# Designing a minibinder for a HEPN domain protein from Thermococcus

The site on this Thermococcus HEPN domain-containing protein poses a chemical problem: it is mostly helical and crowded with arginines and lysines, with few nonpolar side chains between them. A binder has to bury some of that surface without stranding charges away from water.

All structures and outcomes here are computed, so each verdict comes from a prediction and none from an assay.

Target sequence: MPDFDPKGFKLVGDYLSSLNNDSGAPPRDAINRTAVGRYYYSAFLQLREVLKNGLKKYPPSLCDKDLRDFIASLEGGSPHAAIIAFLEALKEEINDVRIRQVHNSMVYLRSLRNAADYDLKEMPEIKTPRGSEKVNFSSQSYVRKAQRKYSFVENLLDDEDGDKLEDIIRVRKNTVIDCIKRALKTLR

Starting binder, 92 residues: SKEELFEELKELAKKIMKNPTEELVEKFAEVLSKLMPDYAKDFEGMAKSEDFEVEDAYENFVVVSFNNKAYTVEESEEGGEKVYELKIKKLN

Structure prediction before any mutation:
Amino acid sequence: MPDFDPKGFKLVGDYLSSLNNDSGAPPRDAINRTAVGRYYYSAFLQLREVLKNGLKKYPPSLCDKDLRDFIASLEGGSPHAAIIAFLEALKEEINDVRIRQVHNSMVYLRSLRNAADYDLKEMPEIKTPRGSEKVNFSSQSYVRKAQRKYSFVENLLDDEDGDKLEDIIRVRKNTVIDCIKRALKTLR
Amino acid sequence: SKEELFEELKELAKKIMKNPTEELVEKFAEVLSKLMPDYAKDFEGMAKSEDFEVEDAYENFVVVSFNNKAYTVEESEEGGEKVYELKIKKLN
């Protein structure tokens, strides 16, 4: 049996987004709150797996306490925060527009998912890289925005025109380790 | 000059990120069309689109999303002269 593919969550998000508001259907607000969560978790799990798999291949000479602590954060300590802190550090070390977009997208998606899961207000307010934004989960525009943010993440993971994130981790080991050290300072 | 257009594009992008208005987006599309004239038709309807967003404006690039595409305008140098490119990536 193959392992679960996190891209399956993206497909569930798409399915939910396409549902009609027919009689007997759940409220659009609830459907869209659920869909947003699927886009976030699809992106989050894909990023987490690429990081874990790449970092575990590092030679023992690079496997110090900081690397082990960061992998532990990914595996259970603070995985959402660990990924965002790593992306924040990576955008500062590598002048690549795609990395900045992935960081911004993950910050947005996490804030949107937190509101979708926990904020019962009709128009929750979320914190984004640009400040505060009021969200209306009854509107399809916020599901479309989540889809767009997901696409920025997928492009860095699967990019045919440039180095994928997986390749950056494999090739730029010293840069990645510096990013991990900075991310750990943010987490602690 | 293209350098002046790119600086104006970045300033408009920053204003739109703070307070998007149809008027700012119209001006942005106009400047972008002058900077990248071969692509001017791609930018039609930008100010009226609910799908338009300025994603980033930074040192040497501006990124917008529009009509399920990401448009990246990048400034670089070749032989001491500034070069401006548009990169287009489909969003799905």
């Amino acid at each position: 049996m193959p392992d679960f593919d996190p891209k399956g969550f993206k497909l569930v998000g798409d399915y939910l987004s396409s549902l009609n508001n027919d009689s007997g259907a759940p409220p659009r607000d609830a459907i869209n709150r659920t869909a947003v969560g699927r886009y976030y978790y699809s992106a989050f799990l894909q990023l987490r797996e690429v990081l874990k798999n790449g970092l575990k291949k590092y030679p023992p000479s690079l496997c110090d306490k900081d690397l082990r602590d960061f992998i532990a954060s990914l595996e259970g300590g603070s995985p959402h925060a660990a990924i965002i802190a790593f992306l924040e550090a990576l955008k500062e070390e590598i002048n690549d527009v795609r990395i900045r977009q992935v960081h911004n997208s993950m910050v947005y998606l996490r804030s949107l998912r937190n509101a979708a899961d926990y904020d019962l207000k009709e128009m929750p307010e979320i914190k984004t890289p640009r400040g505060s934004e009021k969200v209306n989960f009854s509107s399809q525009s916020y599901v479309r925005k989540a889809q767009r943010k997901y696409s920025f993440v997928e492009n860095l993971l699967d990019d045919e025109d440039g180095d994928k994130l997986e390749d950056i981790i494999r090739v730029r080991k010293n840069t990645v380790i510096d990013c991990i050290k900075r991310a750990l300072k943010t987490l602690r | 000059s293209k350098e002046e257009l790119f600086e104006e594009l970045k300033e408009l992008a920053k204003k739109i990120m703070k307070n998007p208005t149809e008027e700012l987006v119209e001006k942005f599309a106009e400047v972008l069309s002058k900077l990248m004239p071969d692509y001017a038709k791609d930018f039609e309807g930008m100010a009226k689109s609910e799908d338009f967003e300025v994603e980033d404006a930074y040192e040497n690039f501006v990124v917008v999303s529009f009509n399920n595409k990401a448009y990246t305008v990048e400034e670089s140098e070749e032989g001491g002269e500034k070069v401006y490119e548009l990169k287009i990536k489909k969003l799905n």

Each variant is made from the best design so far and compared with it.

## The first strand and first helix

E53Q changes a residue in the binder's first strand that lies against target K145 and forms salt bridges with K145, R148 and K149. The substitution is predicted to render the binder far less potent. The variant has no reliable placement on the target. Glutamine keeps glutamate's shape but lacks its charge, so the charge probably anchors this spot.

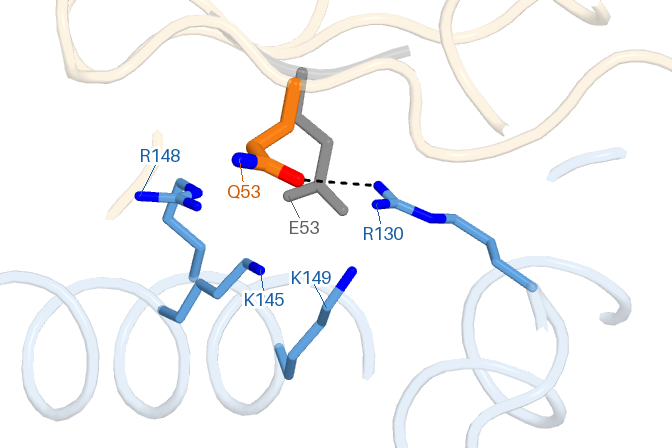
E53Q beside target R130, K145, R148 and K149, with the old side chain gray, the new one orange and target residues blue. Throughout, dashed lines are the polar contacts of just the one model drawn; the text goes by what most predictions agree on, which may be fewer bonds.

M17E alters the binder's first helix, where methionine rests on the target loop residue R130. This variant is predicted to bind less strongly. Glutamate still touches R130 and adds a salt bridge, but an exposed ion pair may not repay the loss of methionine's nonpolar surface.

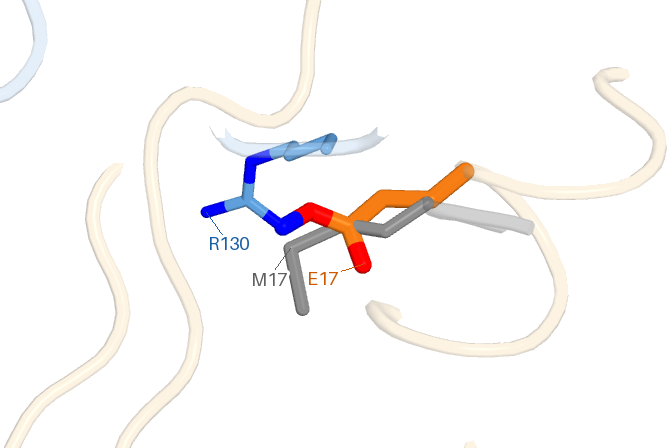
M17E beside target R130.

## The second strand and its surroundings

F61W enlarges a ring on the binder's second strand that sits against target V97 and R100. The prediction classes it as affinity-enhancing, and W61 is carried forward. Tryptophan keeps those contacts and also reaches target N95 and D96, so the gain likely comes from covering more surface.

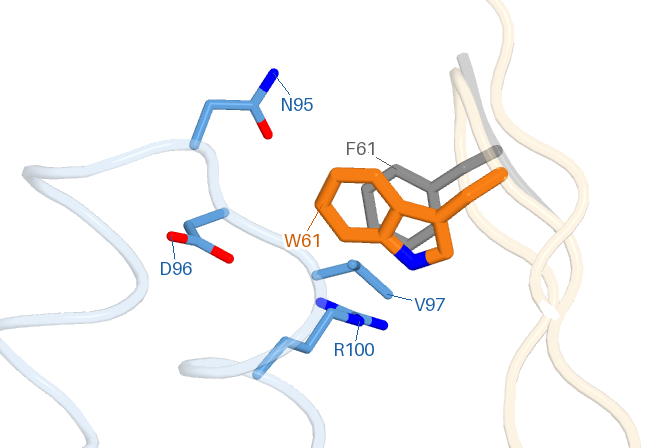
F61W with target N95, D96, V97 and R100.

M17Q, W61F, S65T and K89I come together. Besides the methionine and tryptophan just described, they replace a serine grazing target R148 and a lysine paired with target D159 and D161. The set is expected to lower affinity sharply. T65 now rests on R148 and binder V63 meets target Q101, but Q17 hardly reaches R130, F61 loses N95 and D96, and I89 touches N155 without the salt bridges. These losses plausibly add up, though their shares are unknown.

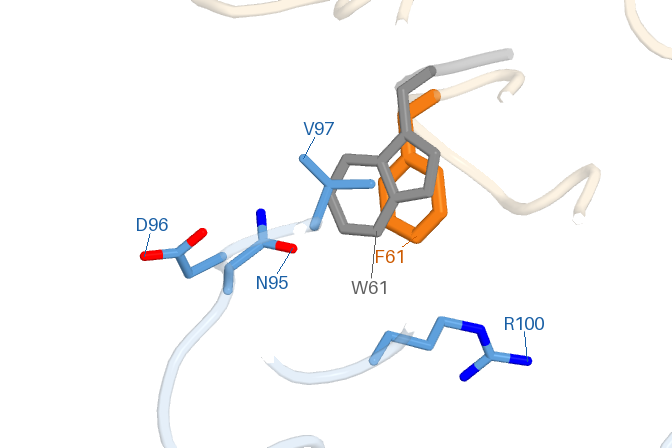
W61F with target N95, D96, V97 and R100.

V63L lengthens a second-strand side chain that touches target F152 in the best design so far. The modelled hold on the target is firmer, and L63 stays. Leucine spans V97, Q101 and F152, apparently filling space that valine leaves open. Elsewhere, binder E50 pairs with target R144, E55 hydrogen-bonds to Q101, and L91 gains contact with F152.

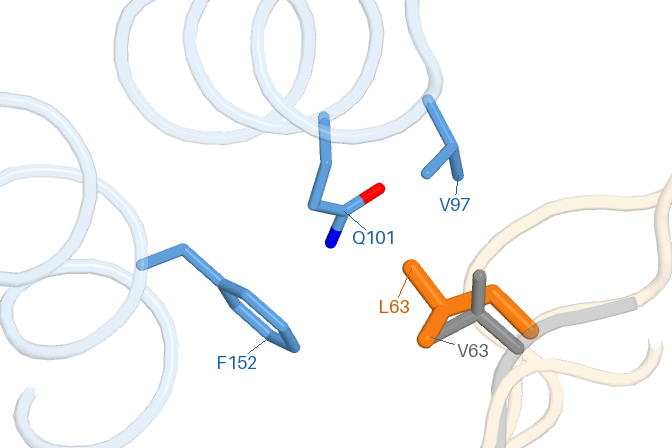
V63L with target V97, Q101 and F152.

## The strands and flanking loops

The next variant combines E50Y, E55D, L63F and L91Y. Binder E50 pairs with R144, while E55 touches F152, pairs with R148 and K149, and hydrogen-bonds to Q101 and, through backbone, R130. L63 spans V97, Q101 and F152, and L91 lies on R148, S151 and F152. Predicted potency falls steeply, and no dependable complex emerges. Lost charge, shorter reach or crowding by the new rings could each contribute.

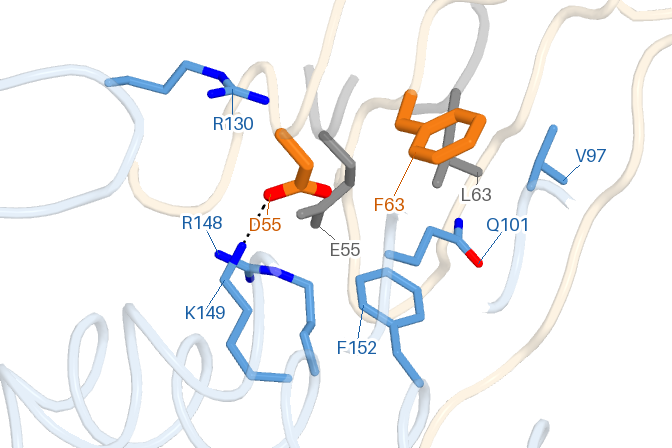
E55D and L63F with target V97, Q101, R130, R148, K149 and F152.

E53I puts a branched hydrocarbon in place of the glutamate paired with target K145, R148 and K149. The variant is predicted to bind much less strongly, and its position on the target is uncertain. As with glutamine, the likely cause is that the basic cluster loses its counter-charge.

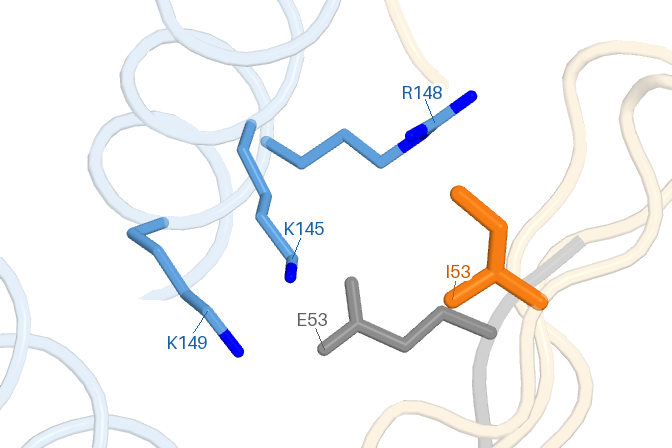
E53I with target K145, R148 and K149.

E50Q, D56F, K89N and L91D replace the binder's partners for R144, for R100, for D159 and D161, and for the R148, S151 and F152 patch, respectively. The computed verdict is strongly affinity-reducing, with no trustworthy binding arrangement. The set removes several ion pairs and puts a charge where leucine lay against a ring, so no single cause stands out.

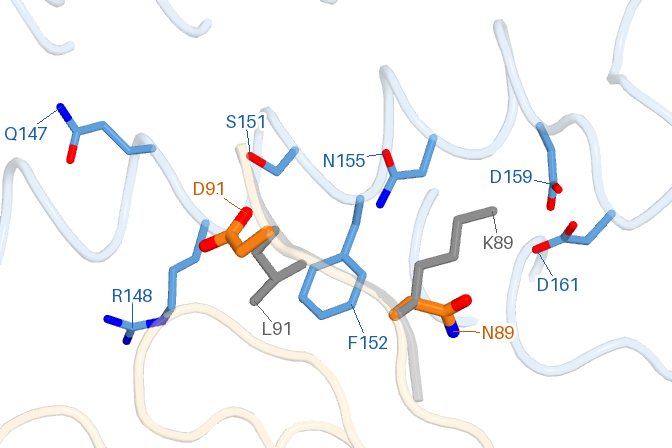
L91D and K89N, laid onto the earlier design's pose, with target Q147, R148, S151, F152, N155, D159 and D161.

W61F, now alone, shrinks the ring covering target N95, D96, V97 and R100. It is expected to lower affinity greatly. Phenylalanine keeps only V97 and R100, which supports the idea that tryptophan's reach into the N95 and D96 loop matters.

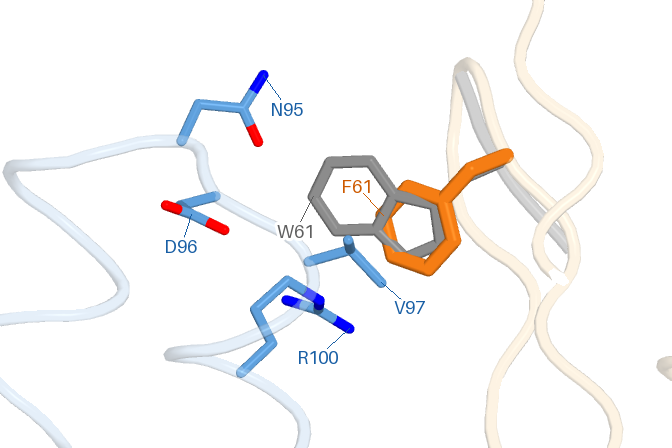
W61F with target N95, D96, V97 and R100.

K15E, P20Q, E74K and L91F arrive as a set. Binder K15 and P20 have no lasting target contact, E74 just brushes V97, and L91 lies on R148, S151 and F152. The predicted hold is firmer, and all four substitutions are kept.

F91 covers the same patch as leucine, while the other new residues make no steady contact. Binder D51 takes over a salt bridge to R148 from E55, which now rests against Q101. An aromatic ring could suit the neighbouring arginine and phenylalanine, but no variant isolates F91, so the credit belongs to the set.

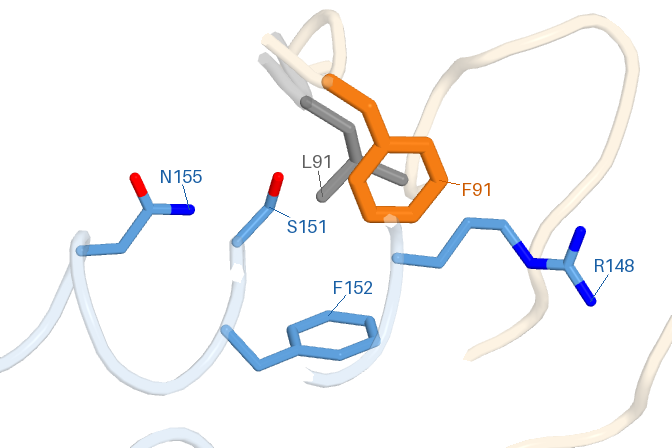
L91F with target R148, S151, F152 and N155.

D51Q neutralizes a binder loop residue that lies against target R144 and pairs with R144 and R148. It is predicted to render the binder less potent. Glutamine only skims those arginines, and the backbone hydrogen bond between E55 and R130 disappears. The aspartate's charge probably helps seat this loop and the following strand.

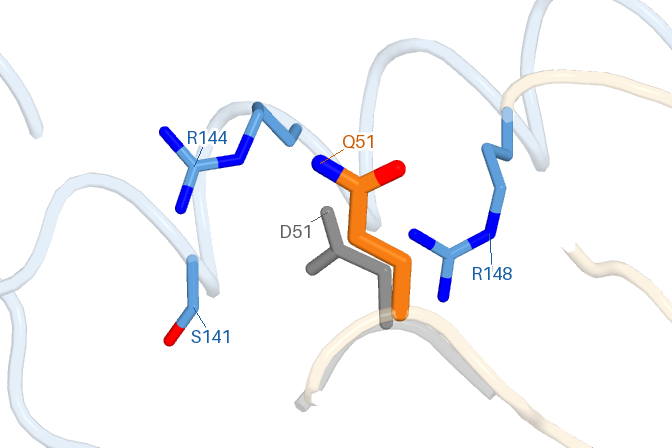
D51Q with target S141, R144 and R148.

## The central patch and nearby residues

W61F is tried in this newer background, where tryptophan still covers N95, D96, V97 and R100. The variant is predicted to bind less strongly, by a smaller margin than the previous lone W61F. Again N95 and D96 are lost, though the contacts do not explain the milder penalty.

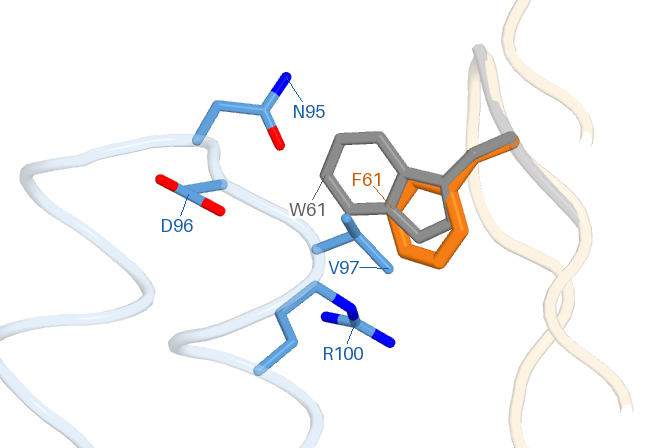
W61F with target N95, D96, V97 and R100.

L63H puts a polar ring in place of the leucine against target V97, Q101 and F152. The prediction marks it as strongly affinity-reducing. Histidine touches the same residues, but the E50 to R144 and D51 to R148 salt bridges vanish. Burying polar nitrogens against valine and phenylalanine is probably costly and may shift the binder.

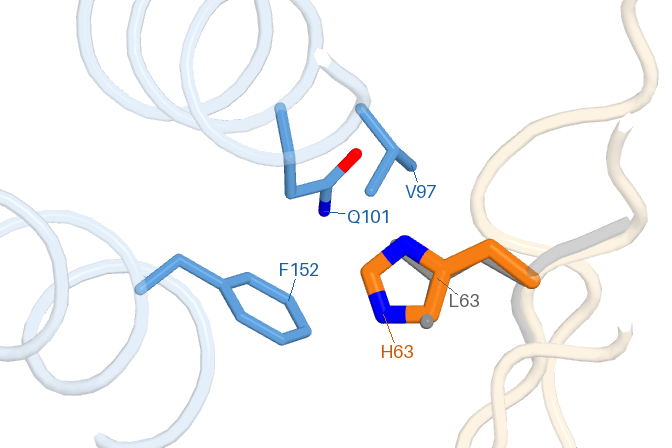
L63H with target V97, Q101 and F152.

M17L, E50R, Y58F and W61Q replace the methionine on R130, the glutamate paired with R144, a tyrosine resting on R100, and the tryptophan spanning N95, D96, V97 and R100. Together they are expected to cut affinity severely, and the complex cannot be placed with confidence. Repulsion between R50 and R144 and loss of the large ring are plausible causes, which this variant cannot separate.

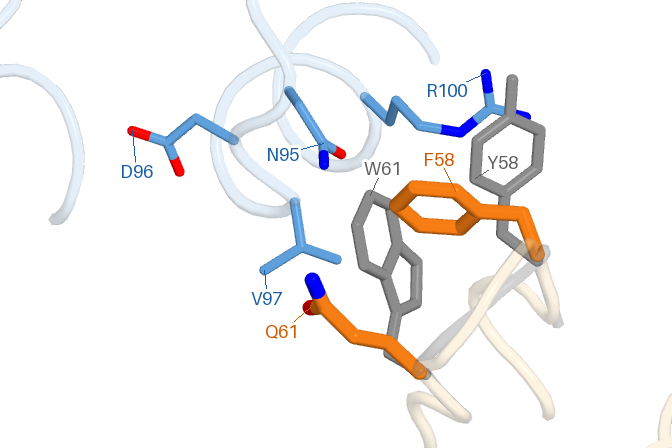
W61Q and Y58F with target N95, D96, V97 and R100.

E50R, D51N, E55D and A70V change the acids facing R144 and R148, the glutamate contacting Q101, R130, K149 and F152, and a third-strand alanine against F152. The modelled hold is far looser, with no convincing docked structure. Reversing one charge and removing another beside the target's arginines probably hurts, although the shorter D55 and bulkier V70 may contribute.

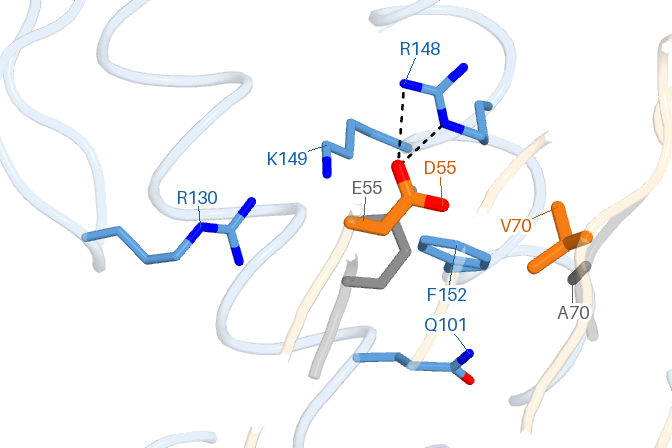
E55D and A70V with target Q101, R130, R148, K149 and F152.

E7K, E59I, W61Y and L63F change two binder residues without steady target contact, the tryptophan over N95, D96, V97 and R100, and the leucine on V97, Q101 and F152. The set is predicted to render the binder much less potent.

K7 and I59 make no steady contact either. Y61 touches V97 and hydrogen-bonds to R100 but misses N95 and D96, while F63 loses V97. Binder E55 leaves Q101 and replaces D51 as the partner of R148, and K89 gains a hydrogen bond to N155. Poorer packing around V97 is a reasonable, unproven explanation.

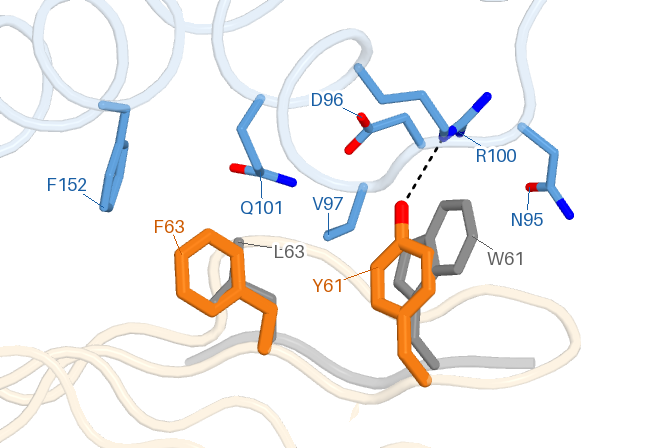
W61Y and L63F with target N95, D96, V97, R100, Q101 and F152.

## The whole interface

The best design overall carries K15E, P20Q, F61W, V63L, E74K and L91F. It is predicted to bind far better than the starting binder, with a confidently modelled interface.

Final sequence: SKEELFEELKELAKEIMKNQTEELVEKFAEVLSKLMPDYAKDFEGMAKSEDFEVEDAYENWVLVSFNNKAYTVKESEEGGEKVYELKIKKFN

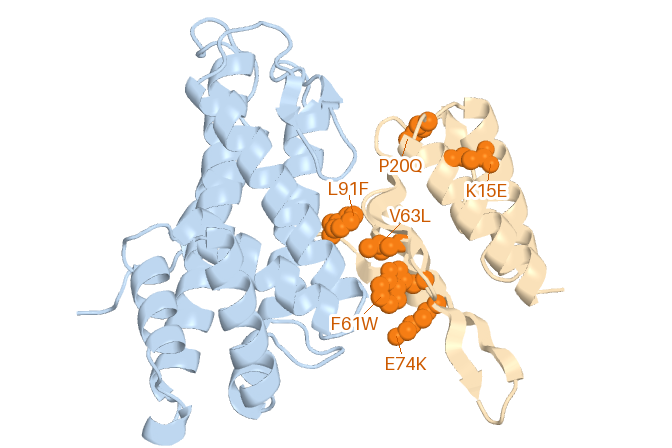
The final complex, with the target pale blue, the binder pale orange and side chains that differ from the start as orange spheres.

The predictions favor an acidic loop and strand facing the target's R144, K145, R148 and K149. Binder E53, which also pairs with R130 in the final design, has the clearest support, followed by D51. E50, E55, D56 (facing R100) and K89 (facing D159 and D161) also form salt bridges, but were changed only in combinations.

Beside those charges, the predictions favor well-fitted nonpolar side chains: tryptophan at binder position 61 across N95, D96, V97 and R100, and leucine at 63 against V97, Q101 and F152. Phenylalanine at 91 appears to suit R148 and F152, with less direct evidence.

They disfavor neutralizing positions 51 or 53, shrinking the ring at 61, putting histidine at 63, and trading M17 for glutamate, even though that trade adds a salt bridge.